Changing a minibinder against a DUF2188 protein

The target is a DUF2188 domain-containing protein from Cryobacterium glaciale.

Target sequence: MATGDISTYNEDGTWKSAVEGSSRAAHVGGTKAEQQAIGKDLAKGRRVEHTVRNLNGQIAQKNSYGNDAYPPAG

Starting binder: SEKRKLVRRLKRLLAALIKKTKDKKIKNIFKNNRKKARKVVGKVVSVADFRRRLAAIEKAAKNGESDLEIAEMIEALYNHVANEAEAASHD

Predicted structure:
């Protein structure tokens, strides 16, 4: 998972969406469906990948909302 | 109404799960789902499909499926309702 990607997961009974590389969740609360929708919107706006995890931690869904990256300059 | 009866039925299931569940994390998931039950049922497009899916969850709980599996089934039910409602709004 690359820095800036969005993950939606459950931590200690709470659904969260976080930007990879951030020390805290960008959004918290609601049902899986509600938080998954929030995480999707974040990923679409940032044009990054969105990963949704089941309660057991396994990836349930993964979607890319950006174009393939160009090779890094230099 | 049928939706009002479904709200009561879903809340009763969740109340029972909250009472019996020992894992605090899963208990919190059930509490949150109960808090959202009326909103979710209000979005239901197919009442018959929702009722069928809810009955399957009730049966799984009665048959002693793990609390984690039941929680996943309830979250999947809520996802189904959200997806159903989204599809209907795009027509």

All structures and binding outcomes here are computer predictions, not measurements.

1. What happens when the binder's second helix takes K to R at position 25 and I to V at position 29? Predicted affinity increases. R25 reaches target G13 as well as D12, while the smaller V29 retains contact with target G13 and L55. Arginine's broad tip may cover this loop better, though either change could be responsible. Both carry forward.

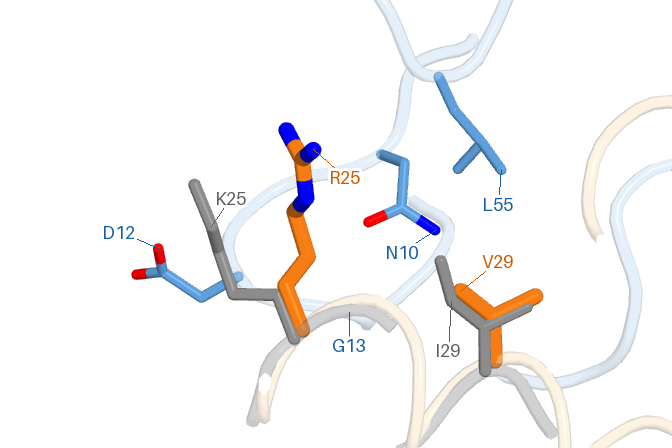
K to R at 25 and I to V at 29 near target D12, G13 and L55, with old side chains gray, new ones orange and target residues blue. These views use one predicted model apiece and draw its polar contacts as dashes; some don't hold up in repeat predictions, and the text doesn't count them.

2. What about K to L at position 11, in the first helix, and N to M at position 79, in the fourth? The pair is predicted to stabilize the complex, and both stay. Position 11 has no lasting target contact either way. Binder M79 spreads from target A33 onto K32 and Q36, so its long, nonpolar side chain is the likelier cause. Binder K36 meanwhile trades its salt bridge with target E34 for contact with G30.

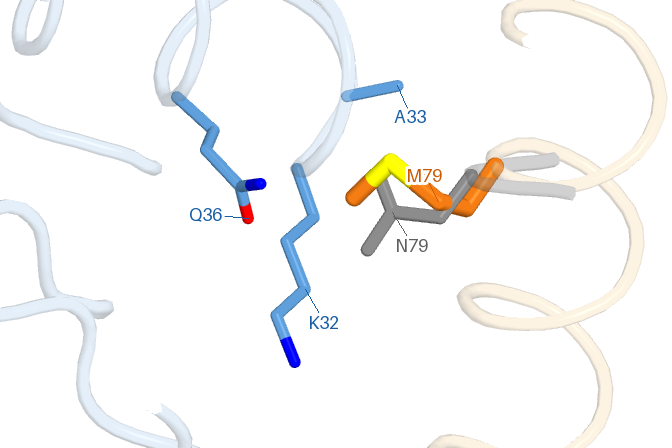
N to M at 79, beside target K32, A33 and Q36.

3. How does the fourth helix respond to M to T at position 79 and S to A at position 89? Predicted affinity decreases sharply. Short, branched T79 only grazes target K32 and A33 and misses Q36. Position 89 makes no consistent contact, so the lost reach probably explains the drop.

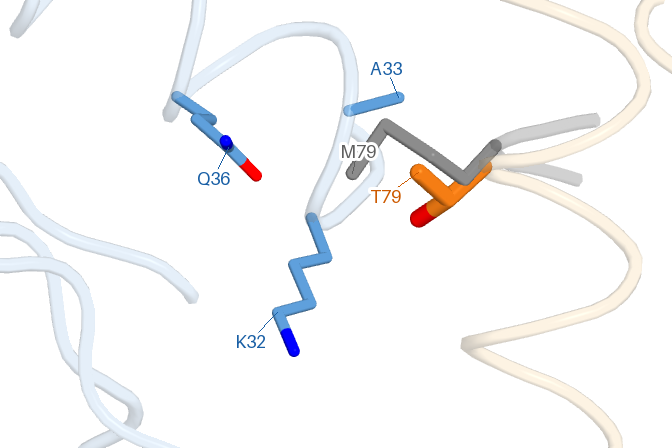
M to T at 79, beside target K32, A33 and Q36.

4. What follows from L to Y at position 68 and E to K at position 72? They are predicted to destabilize the complex greatly, and the variant cannot be placed reliably. Both original residues lean on target L55, and binder E72 hydrogen-bonds to its backbone. Added bulk, reversed charge or both may spoil that fit.

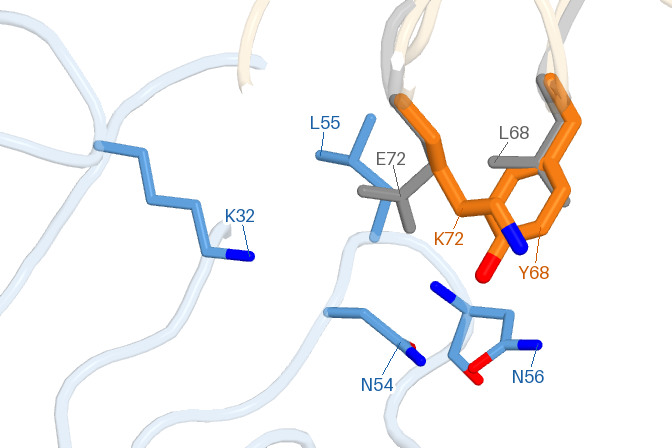
L to Y at 68 and E to K at 72, overlaid on the earlier pose near target N54 and L55.

5. What is the effect of E to L at position 75 with Y to M at position 78? Predicted affinity decreases steeply, leaving the binding arrangement uncertain. Binder E75 hydrogen-bonds to target W15 and the backbone of K32, which leucine's side chain cannot do. Binder Y78's ring, which rests against target T31, disappears too.

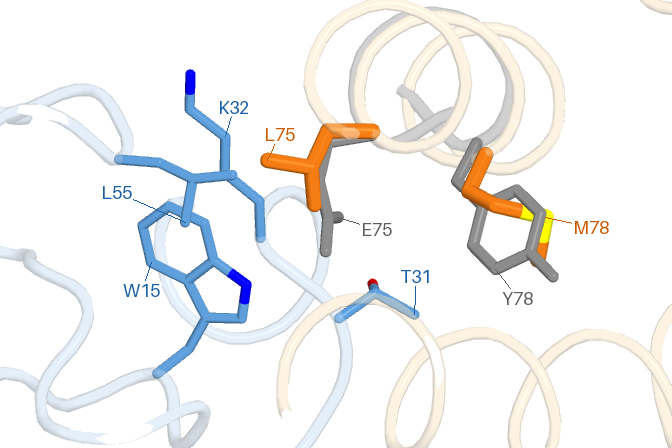
E to L at 75 and Y to M at 78, overlaid on the earlier pose near target W15, T31 and K32.

6. What if the best design so far takes R to K at position 25 and V to I at position 29? This reversal lowers predicted affinity. Binder R25, which by now hydrogen-bonds to the backbone of target L55, gives way to a lysine touching only D12. I29 adds target N10 and G13, so the missing hydrogen bond is the more plausible cost.

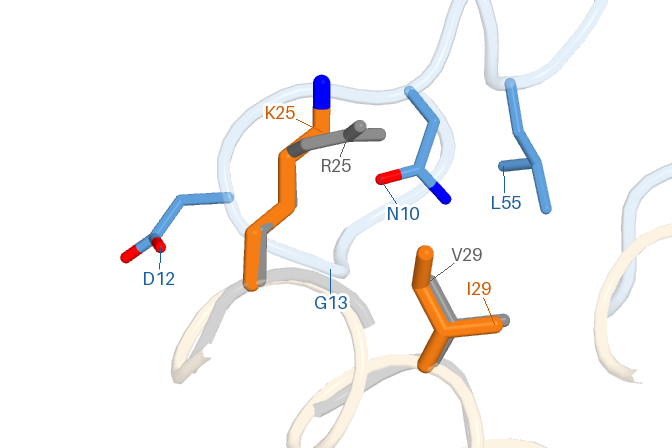
R to K at 25 and V to I at 29, near target N10, D12, G13 and L55.

7. And N to K at position 28 with V to I at position 29? Predicted affinity holds about steady, and neither is adopted. Binder K28 exchanges a hydrogen bond to target D12's backbone for one to T14 and touches G13. I29 again reaches target N10 and G13, while binder K36 swaps target G30 for the E34 salt bridge. These trades may cancel.

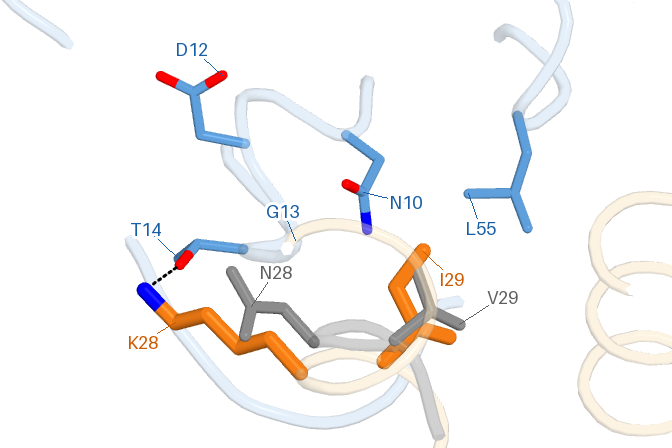
N to K at 28 and V to I at 29, near target N10, D12, G13, T14 and L55.

8. How do N to Q at position 32 and E to A at position 75 fare? The variant is predicted to destabilize the complex severely, with no dependable placement. Binder N32 hydrogen-bonds to the backbone of target G30, and glutamine may overshoot it. Alanine also removes binder E75's hydrogen bonds, so the two effects cannot be separated.

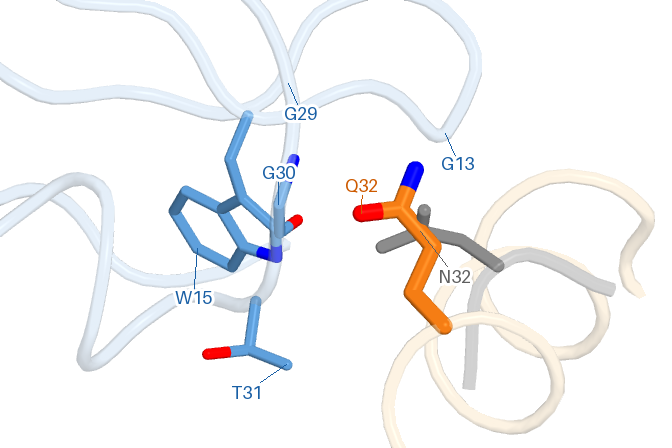
N to Q at 32, near target W15, G30 and T31.

9. What comes of V to W at position 29 and E to Y at position 72? A large decrease in predicted affinity follows, and the binder's position becomes doubtful. The originals meet target L55 from different helices. Two large rings may crowd it, and the carboxylate that bonds to its backbone is gone.

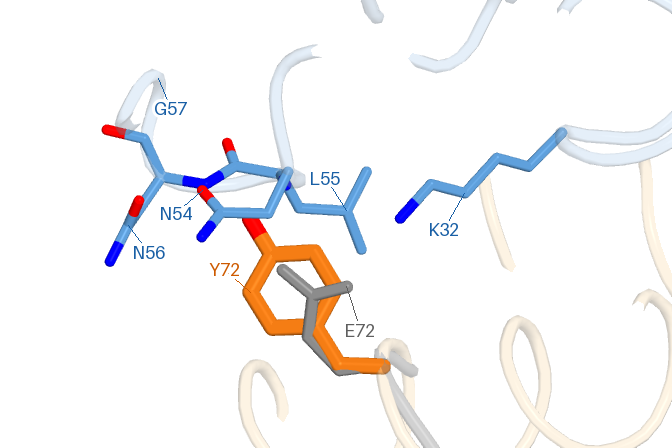
E to Y at 72, overlaid on the earlier pose near target N54, L55 and N56.

10. Where do N to D at position 32 and A to Q at position 71 lead? Predicted affinity decreases heavily, without a trustworthy structure. Aspartate matches asparagine's size but cannot donate a hydrogen bond, which may matter at target G30's backbone. Binder A71 just brushes target L55, where glutamine might lack room.

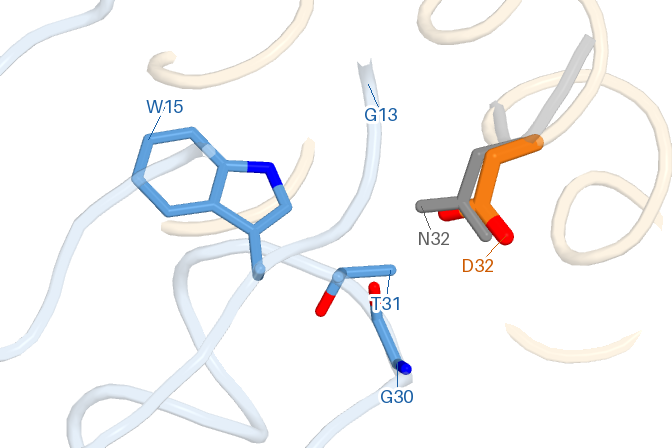
N to D at 32, overlaid on the earlier pose near target G30 and T31.

11. What do E to N at position 72 and M to E at position 79 do? They are predicted to destabilize the complex substantially. Binder N72 loses the hydrogen bond to target L55 and hardly reaches it. Binder E79 keeps target A33 and hydrogen-bonds to Q36 but leaves K32. That bond and a restored salt bridge from binder K36 to target E34 apparently cannot compensate.

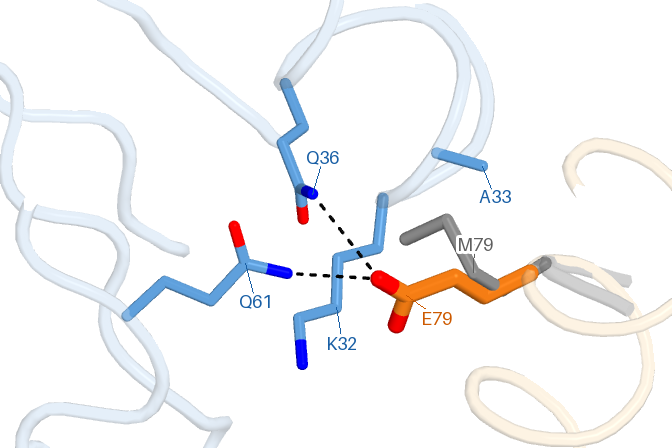
M to E at 79, beside target K32, A33 and Q36.

12. Suppose the changes are E to Y at position 75 and M to I at position 79? Predicted affinity decreases greatly, and no clear binding mode emerges. Tyrosine probably cannot reproduce glutamate's bonds to target W15 and K32, while branched isoleucine may fall short of methionine's span across target K32, A33 and Q36.

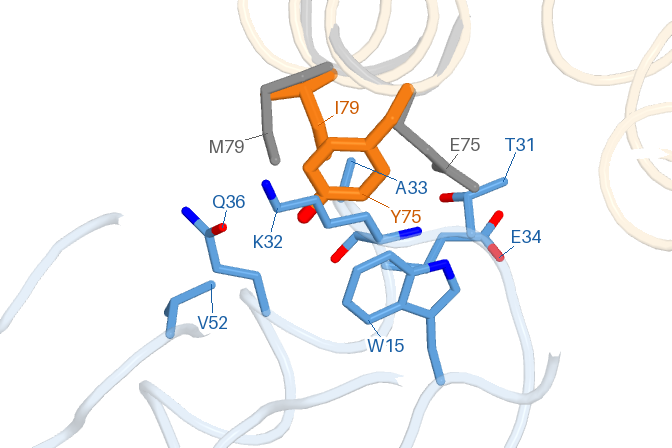
E to Y at 75 and M to I at 79, overlaid on the earlier pose near target W15, K32, A33 and Q36.

13. What results from E to R at position 72 and Y to K at position 78? The pair is predicted to destabilize the complex strongly, leaving its geometry unsettled. Positive side chains replace the acid at target L55 and the ring at target T31. Repulsion from nearby target K32 could add to those losses.

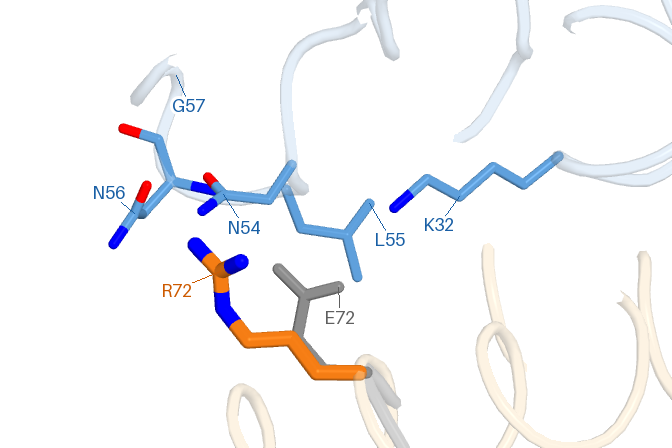
E to R at 72, overlaid on the earlier pose near target K32, N54 and L55.

14. How about N to Y at position 32 and E to D at position 72? Predicted affinity decreases dramatically, and the binder's orientation is unclear. Both originals hydrogen-bond to target backbone, at G30 and L55 respectively. Tyrosine may be too large for the first site, and aspartate too short for the second.

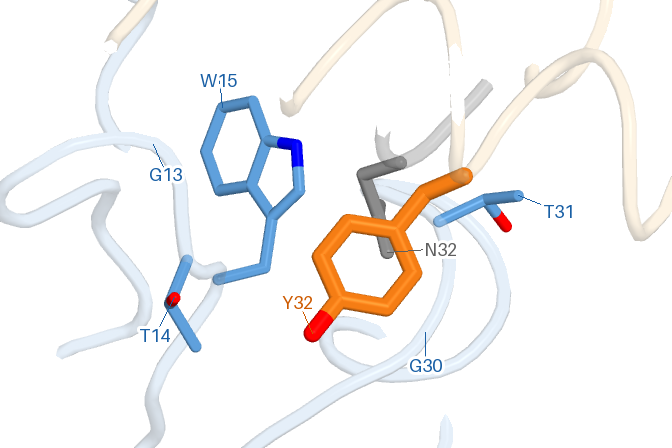
N to Y at 32, near target W15, G30 and T31.

15. What happens with V to I at position 29 and L to F at position 68? There is a steep decrease in predicted affinity. Both still touch target L55, and I29 adds G13, so the contacts do not explain it. Earlier variants with I29 fare less badly, which casts suspicion on the ring at 68.

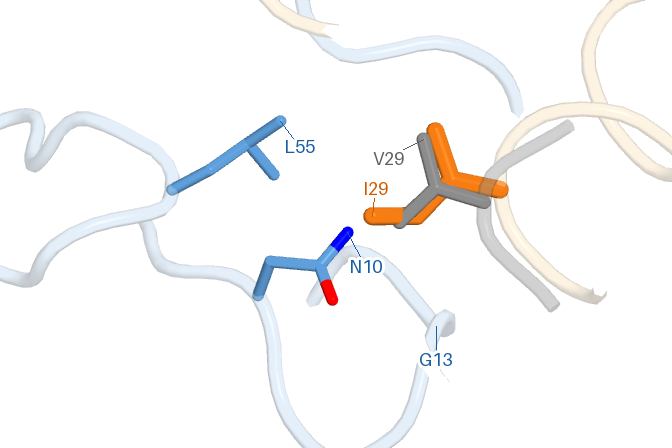
V to I at 29, near target N10, G13 and L55.

16. What does E to D at both positions 72 and 75 bring? Predicted affinity decreases, though less drastically. Binder D72 scarcely meets target L55, and D75 touches target K32 but not W15. Their hydrogen bonds vanish, as does binder N32's to target G30, although binder K36 regains target E34. Charge is unchanged, so length appears to matter. Since D72 also appears in variant 14, the larger loss there may involve Y32.

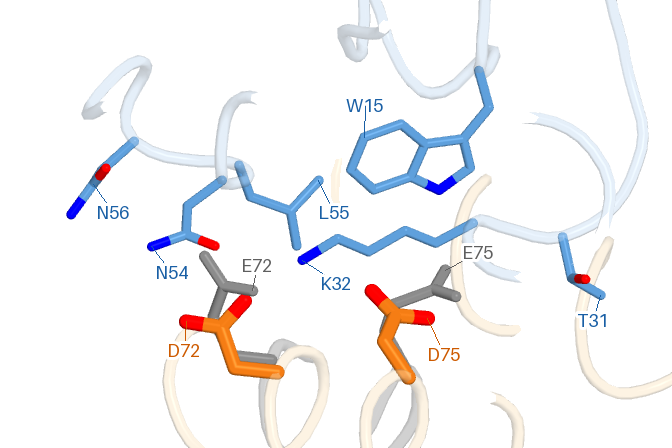
E to D at 72 and 75, near target W15, K32, N54 and L55.

17. How does the second helix take V to P at position 29 and K to E at position 36? These are predicted to destabilize the complex severely, and the modelled fit is unreliable. Proline may distort the helix facing target L55. Binder K36 lies against target G30 and T31, where an acid could be repelled by target E34.

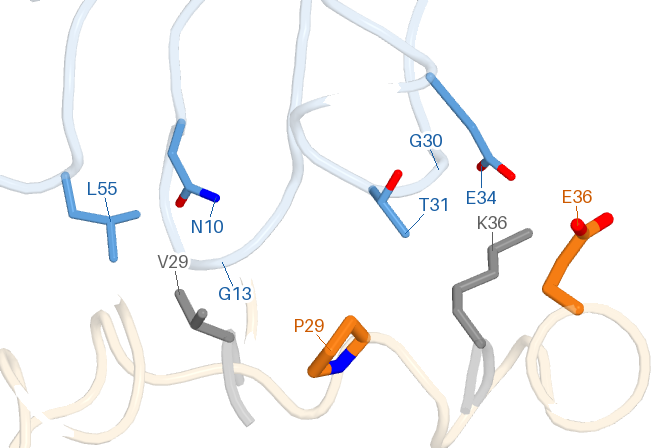
V to P at 29 and K to E at 36, overlaid on the earlier pose near target G30, T31, E34 and L55.

18. What of E to W at position 75 with M to I at position 79? Predicted affinity decreases sharply, with no convincing placement. Tryptophan cannot accept a hydrogen bond from target W15 as glutamate can, and may crowd it. Isoleucine again replaces the methionine spanning target K32, A33 and Q36, so either could contribute.

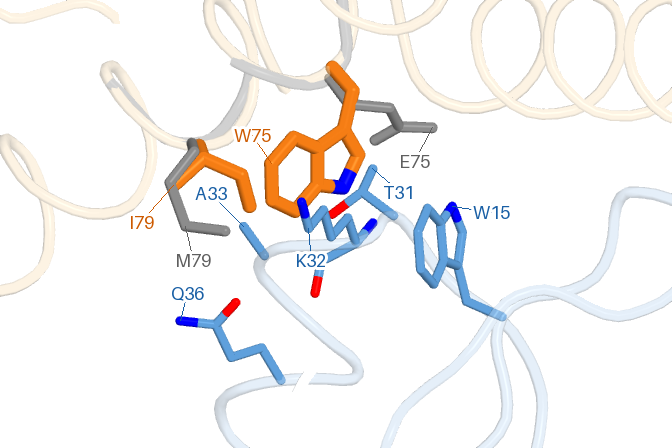
E to W at 75 and M to I at 79, overlaid on the earlier pose near target W15, K32 and A33.

19. What follows from N to K at position 28 and K to Y at position 36? Predicted affinity increases, and both are kept. Binder K28 replaces a backbone hydrogen bond with a salt bridge to target D12. Y36 maintains contact with target G30 and T31 and adds a hydrogen bond to G30's backbone. These gains seem to outweigh binder E75's lost bond to target K32's backbone. K28 brought no net gain alongside I29, but it sat differently there, so the credit remains unresolved.

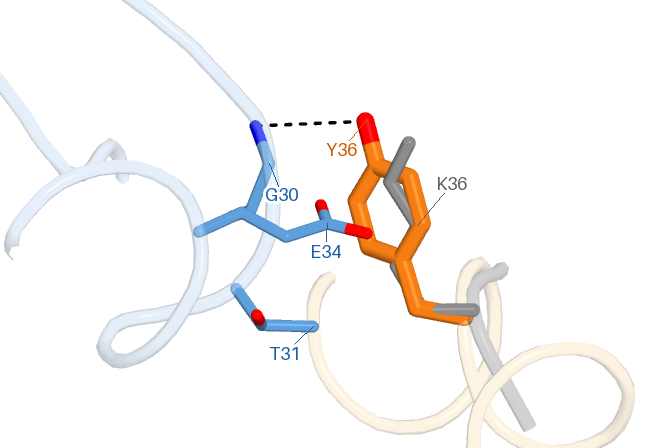
K to Y at 36, near target G30, T31 and E34.

This variant is the best overall, with far higher predicted affinity than the start and a confidently modelled interface. It carries L11, R25, K28, V29, Y36 and M79.

Final binder: SEKRKLVRRLLRLLAALIKKTKDKRIKKVFKNNRKYARKVVGKVVSVADFRRRLAAIEKAAKNGESDLEIAEMIEALYMHVANEAEAASHD

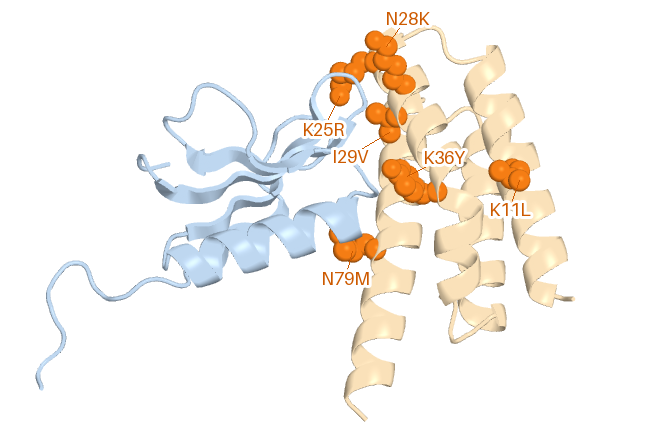
The final complex, with the target pale blue, the binder pale orange and side chains that differ from the start as orange spheres.

The predictions favor a binder that meets this target with its second and fourth helices. On the second, they favor positive R25 and K28 at target D12, with arginine also reaching L55's backbone. Compact, polar N32 and aromatic Y36 hydrogen-bond to target G30's backbone, and K39 pairs with target E34. Modest aliphatic side chains, binder V29 and L68, suit target L55.

On the fourth helix, the predictions favor full-length glutamates, E72 for target L55's backbone and E75 for target W15. Binder Y78 supplies a ring against target T31, and long, flexible M79 covers target K32, A33 and Q36.

Because the changes come in pairs, individual preferences remain inferences. Still, the predictions argue against large rings around target L55, proline at binder position 29, an acid at 36, short, branched or acidic residues at 79, and replacing binder N32, E72, E75 or Y78.